The surface this nanobody covers on its target, an isochorismatase family protein from Fusobacterium nucleatum subsp. polymorphum, runs across strands and acidic loops to the end of the chain.

Target sequence: MQHFSRDEKGLLFKEEDREFQNGFEPLRNEIVFQKNVNSAFIGTGLEKYLKDNSIDTLFIVGVSLPHCVSTTVRMASNLGFDITLIEDATISFEITDYFTGEKLSPEDVHRYNISALNEEFCKVINTEAFLNNY

Starting nanobody: QVQLVESGGGLVQAEGSLRLSCLVSGDVLSNARWGWYRQAPGKQREFVARIFSSGRTQYADSVRGRFTISKDNSKKTLYLQMGSLQPEDTAVYYCRLNDLGIYWGQGTQVTVSS

A model of the two together, with the target as the first chain:
């Protein structure tokens, strides 16, 4: 699930079959889009909606960070949006290390994927910074 | 407190050039997002150009190839070099900073005459 906003207003994106994260429930002027692939932009009408409404600044949250969230952030950045990722409002899961066959902890998966996105594709902040400044 | 002051606007003939400057005062984080927007009469404000902390730049399709965004961290100044200007580029140009909050300058008028 991802958050998208126009300046000081919020726009929420809900993954099919998932609840909104705590503190990011839709406001009355927010719209929910449904997606079926890793990118929130493919098959959802989201890009058209954002451009038709002159929205270019997005705040993104959701699950999972390495997959749907990362794909959406990278695509939004390449489409010319100003992206801020709220890192502690995303979730990473344990995965299997390709090289060793051992489990990589959710914490390590998170740190690596946040670091790979930061500055190149988005600005990274936490929930506290978001709530205090936006 | 962050403040942004634009300068460098004015009247220019079509195909001419201008360089806009935006002086930023106050504390700015290294991961701040710096950009230029513009608003023509009767239209919504639109994105023009953005520069990332990595040095990566983005441009609106309408200005790509004609405008160049840059910044000088030591002078805390953002620039927009505008070339091959056309009457459609006439607008108030705004400096914008996304850095723990969104900050706007007062705007500087650019008028391109034919």
């Amino acid at each position: 699930m991802q958050h998208f906003s126009r300046d000081e207003k919020g726009l929420l994106f809900k993954e099919e079959d998932r609840e909104f994260q705590n503190g990011f429930e839709p406001l009355r002027n927010e719209i929910v889009f449904q997606k079926n692939v890793n990118s929130a932009f493919i098959g959802t009408g989201l890009e058209k909606y954002l451009k038709d409404n002159s929205i270019d600044t997005l705040f993104i949250v959701g699950v999972s960070l390495p997959h749907c969230v990362s794909t959406t952030v990278r695509m939004a950045s390449n489409l010319g949006f100003d992206i801020t990722l709220i890192e502690d409002a995303t979730i990473s899961f344990e995965i299997t290390d390709y090289f060793t066959g051992e489990k990589l902890s959710p914490e390590d998966v998170h740190r690596y994927n946040i670091s790979a996105l930061n500055e190149e594709f988005c600005k990274v902040i936490n929930t506290e910074a978001f709530l205090n400044n936006y | 407190q962050v403040q942004l002051v634009e300068s460098g606007g004015g009247l220019v003939q079509a195909e001419g050039s201008l360089r806009l400057s935006c002086l930023v005062s106050g504390d700015v984080l290294s991961n701040a997002r710096w950009g230029w927007y513009r608003q023509a009469p009767g239209k919504q404000r639109e994105f023009v150009a953005r520069i990332f902390s990595s040095g990566r730049t983005q441009y609106a399709d309408s200005v790509r190839g004609r405008f160049t965004i840059s910044k000088d961290n030591s002078k805390k100044t953002l620039y927009l070099q505008m070339g091959s200007l056309q009457p459609e580029d006439t607008a108030v140009y705004y400096c914008r900073l996304n850095d723990l909050g969104i900050y706007w300058g007062q705007g500087t008028q650019v008028t391109v005459s034919s």

All structures and binding outcomes here are computational predictions, and none has been measured. Numbering is sequential along each chain and follows no antibody scheme. Each trial changes the current lead, the best binder so far.

Problem: Binder Leu100, in CDR3, rests against target Asn133, and its backbone hydrogen-bonds to target Tyr134. What does p.Leu100Tyr do?

Solution: The predicted effect is neutral, so the starting design stays. Tyrosine additionally reaches target Lys123, Ile125 and Ala129, without evident benefit.

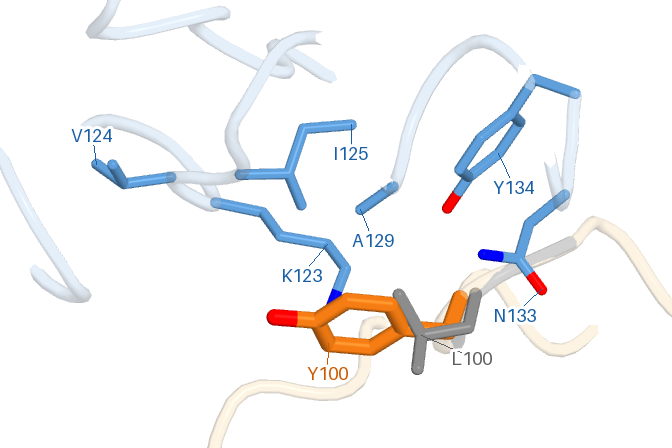
The p.Leu100Tyr replacement, old side chain gray and new orange, with target residues including Ile125, Ala129 and Asn133 in blue. The close-ups each come from a single predicted structure, whose polar contacts are dashed; a bond that most other predictions lack is treated as absent in the text.

Problem: Binder Leu29, in CDR1, has no lasting target contact. What happens when it changes alongside Leu100, in p.Leu29Phe/p.Leu100Tyr?

Solution: The predicted effect is positive, and both replacements are kept. Tyr100 lies against target Ile125, Ala129 and Asn133. Since tyrosine alone is neutral, Phe29 appears to matter, by itself or with Tyr100. It makes no lasting contact either, so it may act through loop shape.

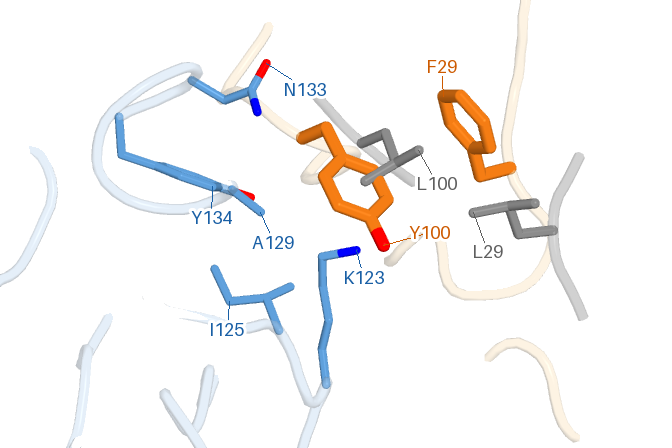
The p.Leu29Phe/p.Leu100Tyr pair, with target Ile125, Ala129 and Asn133.

Problem: Binder Tyr100 now touches target Ile125, Ala129 and Asn133. What if p.Tyr100Phe removes its hydroxyl?

Solution: This has a negative predicted effect. Phenylalanine keeps the other contacts but loses target Ile125, suggesting that the hydroxyl adds useful reach.

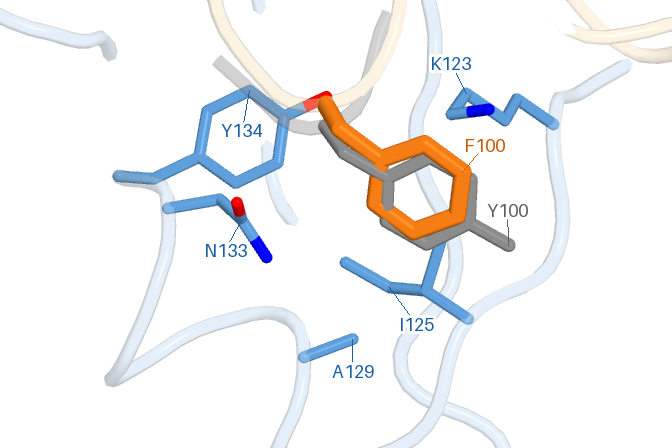
Replacement p.Tyr100Phe, with target Ile125, Ala129 and Asn133.

Problem: Binder Arg56, in CDR2, hydrogen-bonds to the backbone of target Glu120. How does p.Arg56Tyr fare?

Solution: The prediction is essentially unchanged, and arginine stays. Tyrosine only grazes target Glu119 and Glu120, but new contacts elsewhere, with target Lys123 and Glu119, may offset the lost bond.

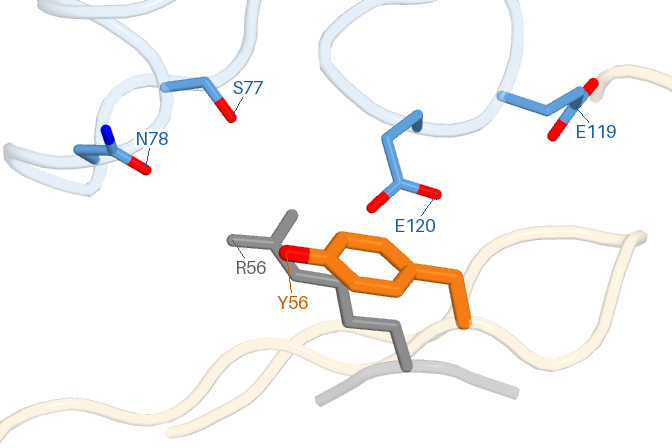
Replacement p.Arg56Tyr beside target Glu119 and Glu120.

Problem: In CDR3, binder Arg96 forms a salt bridge with target Asp82 and a hydrogen bond with Thr57, while binder Asp99 brushes target Lys123 and Tyr134. What follows from p.Arg96Gly/p.Asp99Ser?

Solution: The predicted effect is strongly negative, and the binder cannot be placed reliably. Losing the arginine's charge pairing is a plausible cause, though the two replacements are not tested separately.

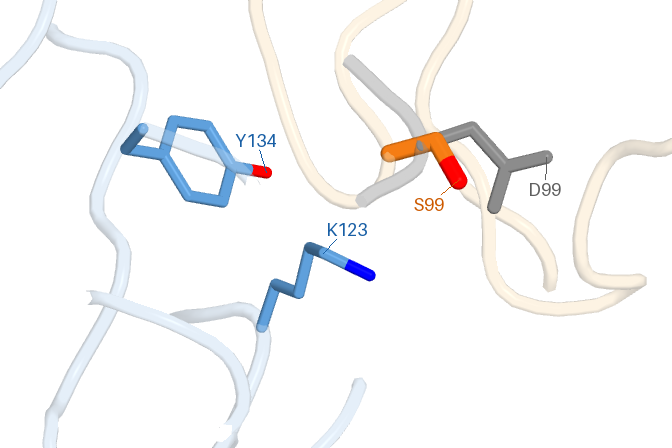
Replacement p.Asp99Ser, overlaid on the earlier pose, with target Lys123 and Tyr134.

Problem: Binder Ile102, in CDR3, leans on target Tyr134. What comes of trimming one carbon with p.Ile102Val?

Solution: A positive predicted effect brings valine into the current lead. It only skims target Thr57, but the binder shifts. Binder Arg33 gains a hydrogen bond to target Thr84 and contact with Lys123, while binder Tyr37 leaves target Asp56. The benefit probably comes from this reseating.

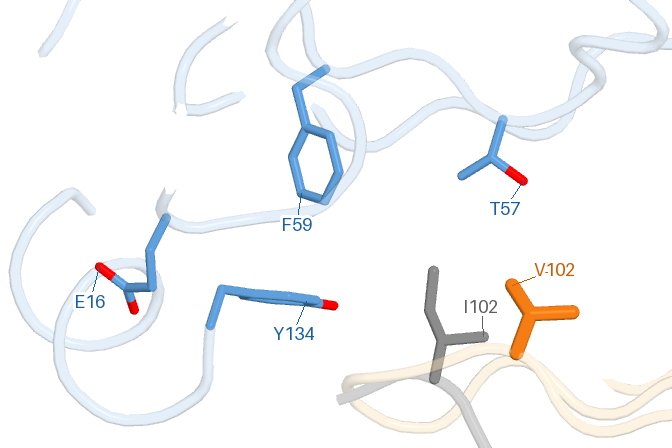
Replacement p.Ile102Val, with target Thr57 and Tyr134.

Problem: Binder Phe52, in CDR2, lies against target Glu119 and Cys122, and binder Asn98, in CDR3, hydrogen-bonds to target Asp82. What does p.Phe52His/p.Asn98Glu do?

Solution: Its predicted effect is strongly negative, with no dependable pose to inspect. Glutamate may repel target Asp82, and histidine may pack less well, but neither can be singled out.

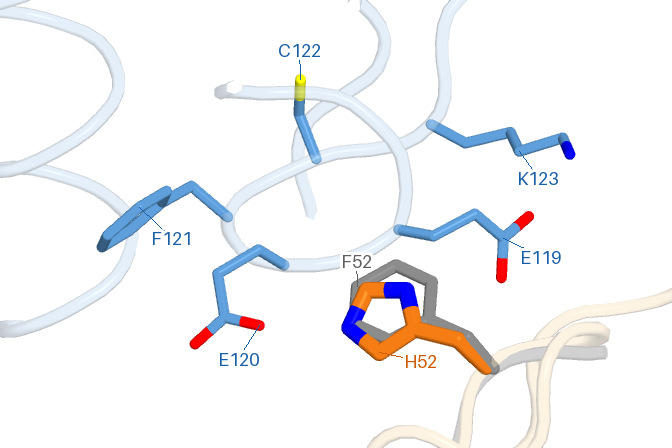
Replacement p.Phe52His, overlaid on the earlier pose, with target Glu119 through Lys123.

Problem: Binder Ser53, in CDR2, hydrogen-bonds to target Glu119 through both backbone and side chain. How does p.Ser53Arg fare?

Solution: The predicted effect is strongly negative. Arginine forms a salt bridge with Glu119, but the pose moves and binder Arg33 loses target Thr84 and Lys123. The new charge pair apparently costs more elsewhere than it returns.

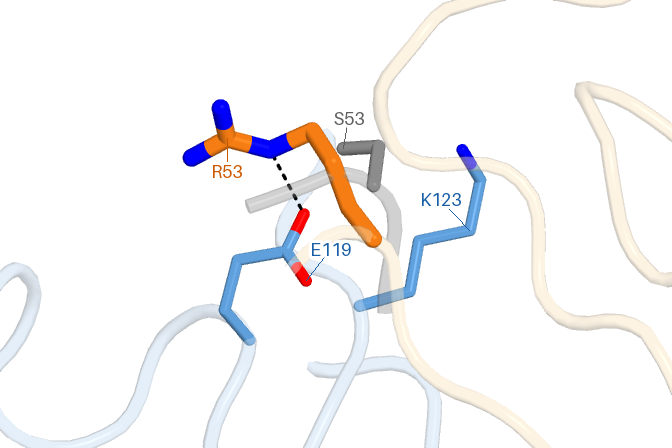
Replacement p.Ser53Arg, with target Glu119 and Lys123.

Problem: Binder Arg33, in CDR1, pairs with target Asp82, hydrogen-bonds to Thr84 and touches Lys123. Binder Tyr100 meets target Asn133 and Tyr134. What about p.Arg33Ser/p.Tyr100Phe?

Solution: Together they have a negative predicted effect. Ser33 scarcely reaches target Asp82, while Phe100 sits against target Ala129 and Asn133. The lost salt bridge may hurt, but phenylalanine alone is unfavorable in an earlier trial, so both could contribute.

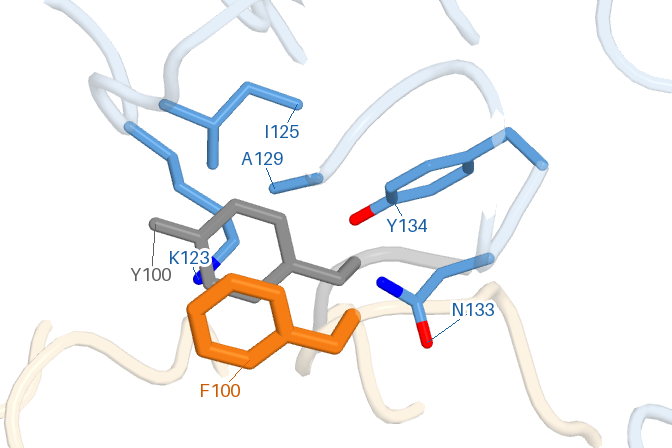
Replacement p.Tyr100Phe, with the old binder overlaid on the new pose, near target Ala129, Asn133 and Tyr134.

Problem: Binder Arg56 now rests on target Glu119 and forms a salt bridge with Glu120. What does p.Arg56Asn bring?

Solution: The predicted effect is positive, and asparagine is carried forward. It hydrogen-bonds to target Glu120 and the backbone of Glu119. A short polar side chain seems to fit this loop better than a long charged one.

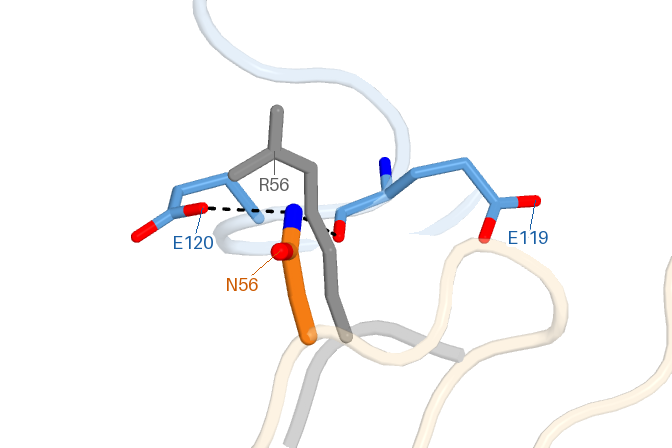
Replacement p.Arg56Asn beside target Glu119 and Glu120.

Problem: Binder Asn31, in CDR1, touches target Lys123, and binder Ser54, in CDR2, is hydrogen-bonded to the backbone and side chain of target Glu119. What results from p.Asn31Leu/p.Ser54Arg?

Solution: The pair has a strongly negative predicted effect. Leu31 hardly meets target Lys123, and Arg54 still touches Glu119 but bonds only through its own backbone. Losing the serine hydroxyl is a likely cause, though this trial does not isolate it.

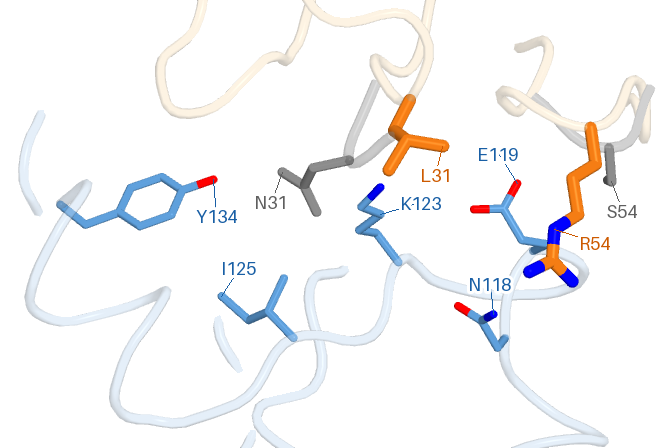
The p.Asn31Leu/p.Ser54Arg pair, with target Glu119 and Lys123.

Problem: Binder Arg33 engages target Asp82, Ile83, Thr84 and Lys123, while the backbone of binder Ser53 bonds to target Glu119. How does p.Arg33Gln/p.Ser53Thr fare?

Solution: Here the predicted effect is negative. Thr53 preserves the backbone bond, whereas Gln33 merely grazes target Asp82. That suggests arginine's charge and length are missed, without clearing threonine.

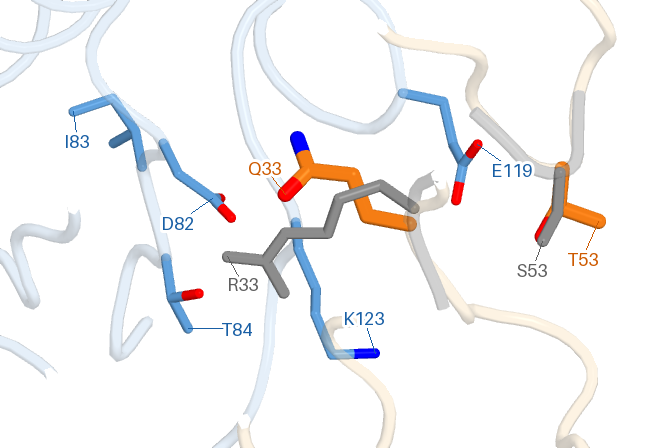
The p.Arg33Gln/p.Ser53Thr pair, with target Asp82, Thr84 and Glu119.

Problem: Binder Tyr100 lies against target Asn133 and Tyr134. What if p.Tyr100Leu restores the original residue?

Solution: The predicted effect is strongly negative. Leucine touches the same residues, so the contacts do not explain so large a drop. The opposite replacement is neutral in the starting design, suggesting that the rest of the binder shapes this preference.

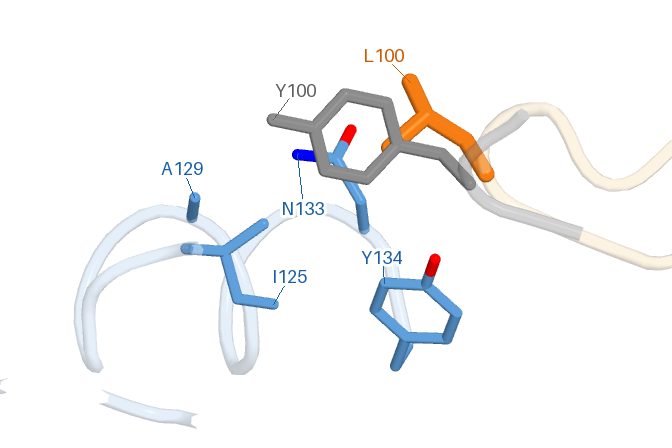
Replacement p.Tyr100Leu beside target Asn133 and Tyr134.

Problem: The ring of binder Phe52 covers target Glu119, Glu120 and Cys122. What does p.Phe52Lys do on this acidic loop?

Solution: It has a negative predicted effect. Lysine forms a salt bridge with target Glu120 and bonds to its backbone, but leaves Glu119 and Cys122 as the pose shifts. Broad ring packing seems worth more than the charge pair.

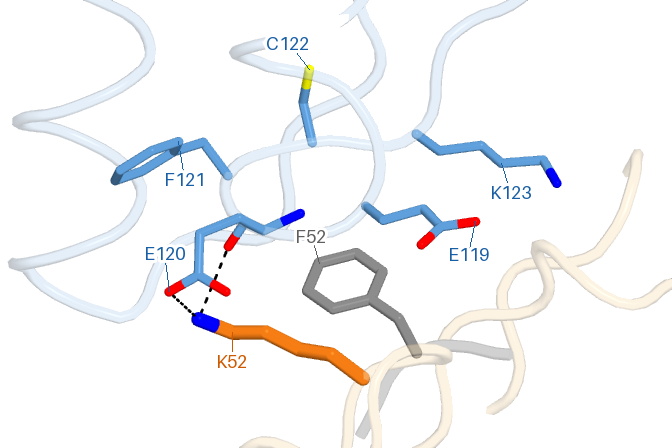
Replacement p.Phe52Lys, with target Glu119, Glu120 and Cys122.

Problem: What happens when p.Tyr100Ser puts a small hydroxyl side chain where the binder's ring meets target Asn133 and Tyr134?

Solution: The predicted effect is negative. Serine makes only glancing contact with both, so a hydroxyl without the ring appears insufficient. Size alone is no explanation, since the larger leucine fares worse still.

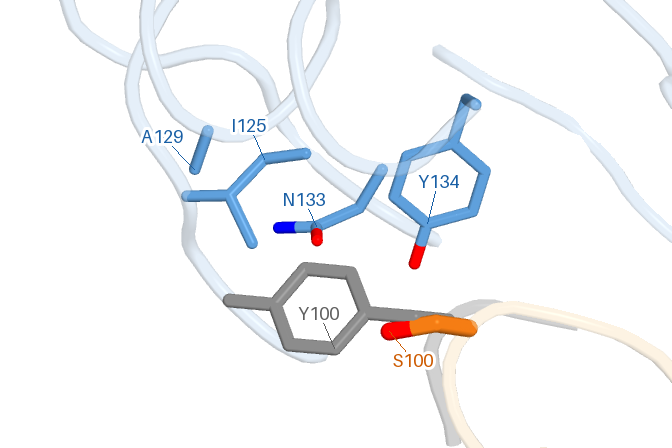
Replacement p.Tyr100Ser beside target Asn133 and Tyr134.

Problem: Binder Ser54 sits in a network of hydrogen bonds with target Glu119. How does p.Ser54Phe fare?

Solution: A strongly negative predicted effect follows. Like arginine here, phenylalanine retains packing and its own backbone bond to Glu119 but loses the other bonds. This single replacement supports a need for the small hydroxyl side chain.

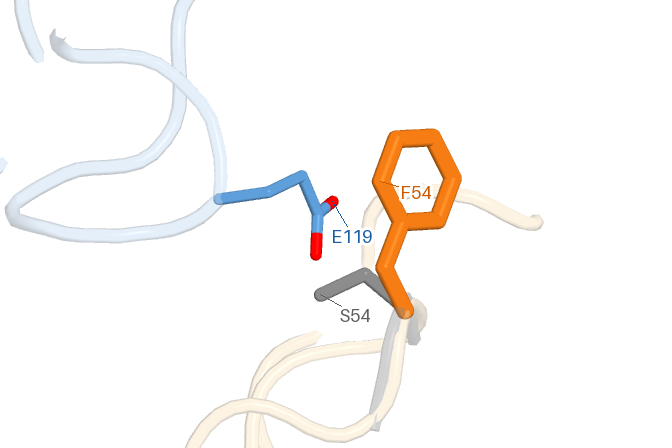
Replacement p.Ser54Phe beside target Glu119.

Problem: Binder Ser53 holds target Glu119 through a backbone hydrogen bond. What does p.Ser53Glu do?

Solution: The predicted effect is positive, and glutamate joins the current lead. It keeps the same backbone bond and adds no contact, so the gain is unexplained.

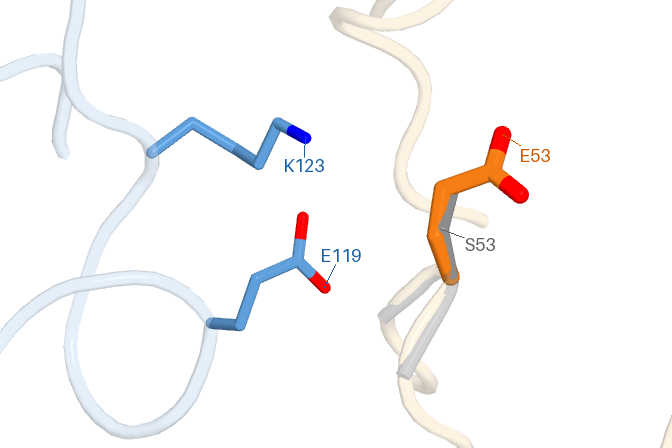
Replacement p.Ser53Glu, with target Glu119 and Lys123.

The best design overall carries p.Leu29Phe/p.Ser53Glu/p.Arg56Asn/p.Leu100Tyr/p.Ile102Val. Its interface is confidently modelled, and the combined predicted effect relative to the start is strongly positive.

Final sequence: QVQLVESGGGLVQAEGSLRLSCLVSGDVFSNARWGWYRQAPGKQREFVARIFESGNTQYADSVRGRFTISKDNSKKTLYLQMGSLQPEDTAVYYCRLNDYGVYWGQGTQVTVSS

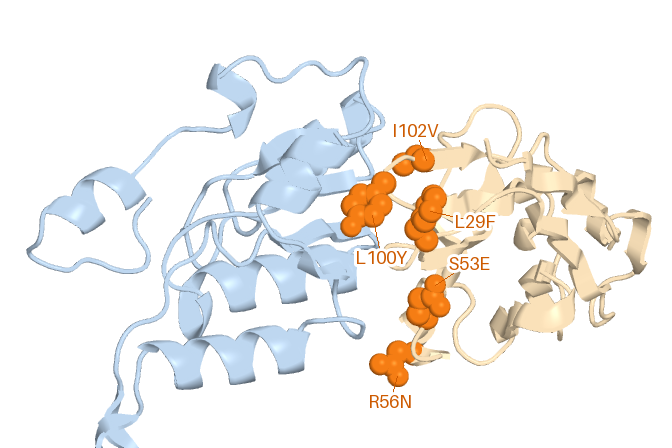
The whole final complex, target pale blue and binder pale orange, with the changed side chains as orange spheres.

The predictions favor a binder that meets target Asp82 with Arg33, Arg96 and neutral Asn98, although these positions are only tested in paired replacements. On the target's Glu119 and Glu120 loop, they favor packing and short hydrogen-bonding groups: an aromatic Phe52, a small Ser54 and a compact Asn56. Binder position 53 bonds through its backbone and does best with glutamate. Against target Ile125, Asn133 and Tyr134, binder Tyr100 is preferred, with both ring and hydroxyl, while Phe29 and Val102 appear to help indirectly.

The predictions argue against shortening the arginines that face target Asp82, putting bulk at binder position 54, or adding positive charge at 52 to 54 just because the target is acidic there.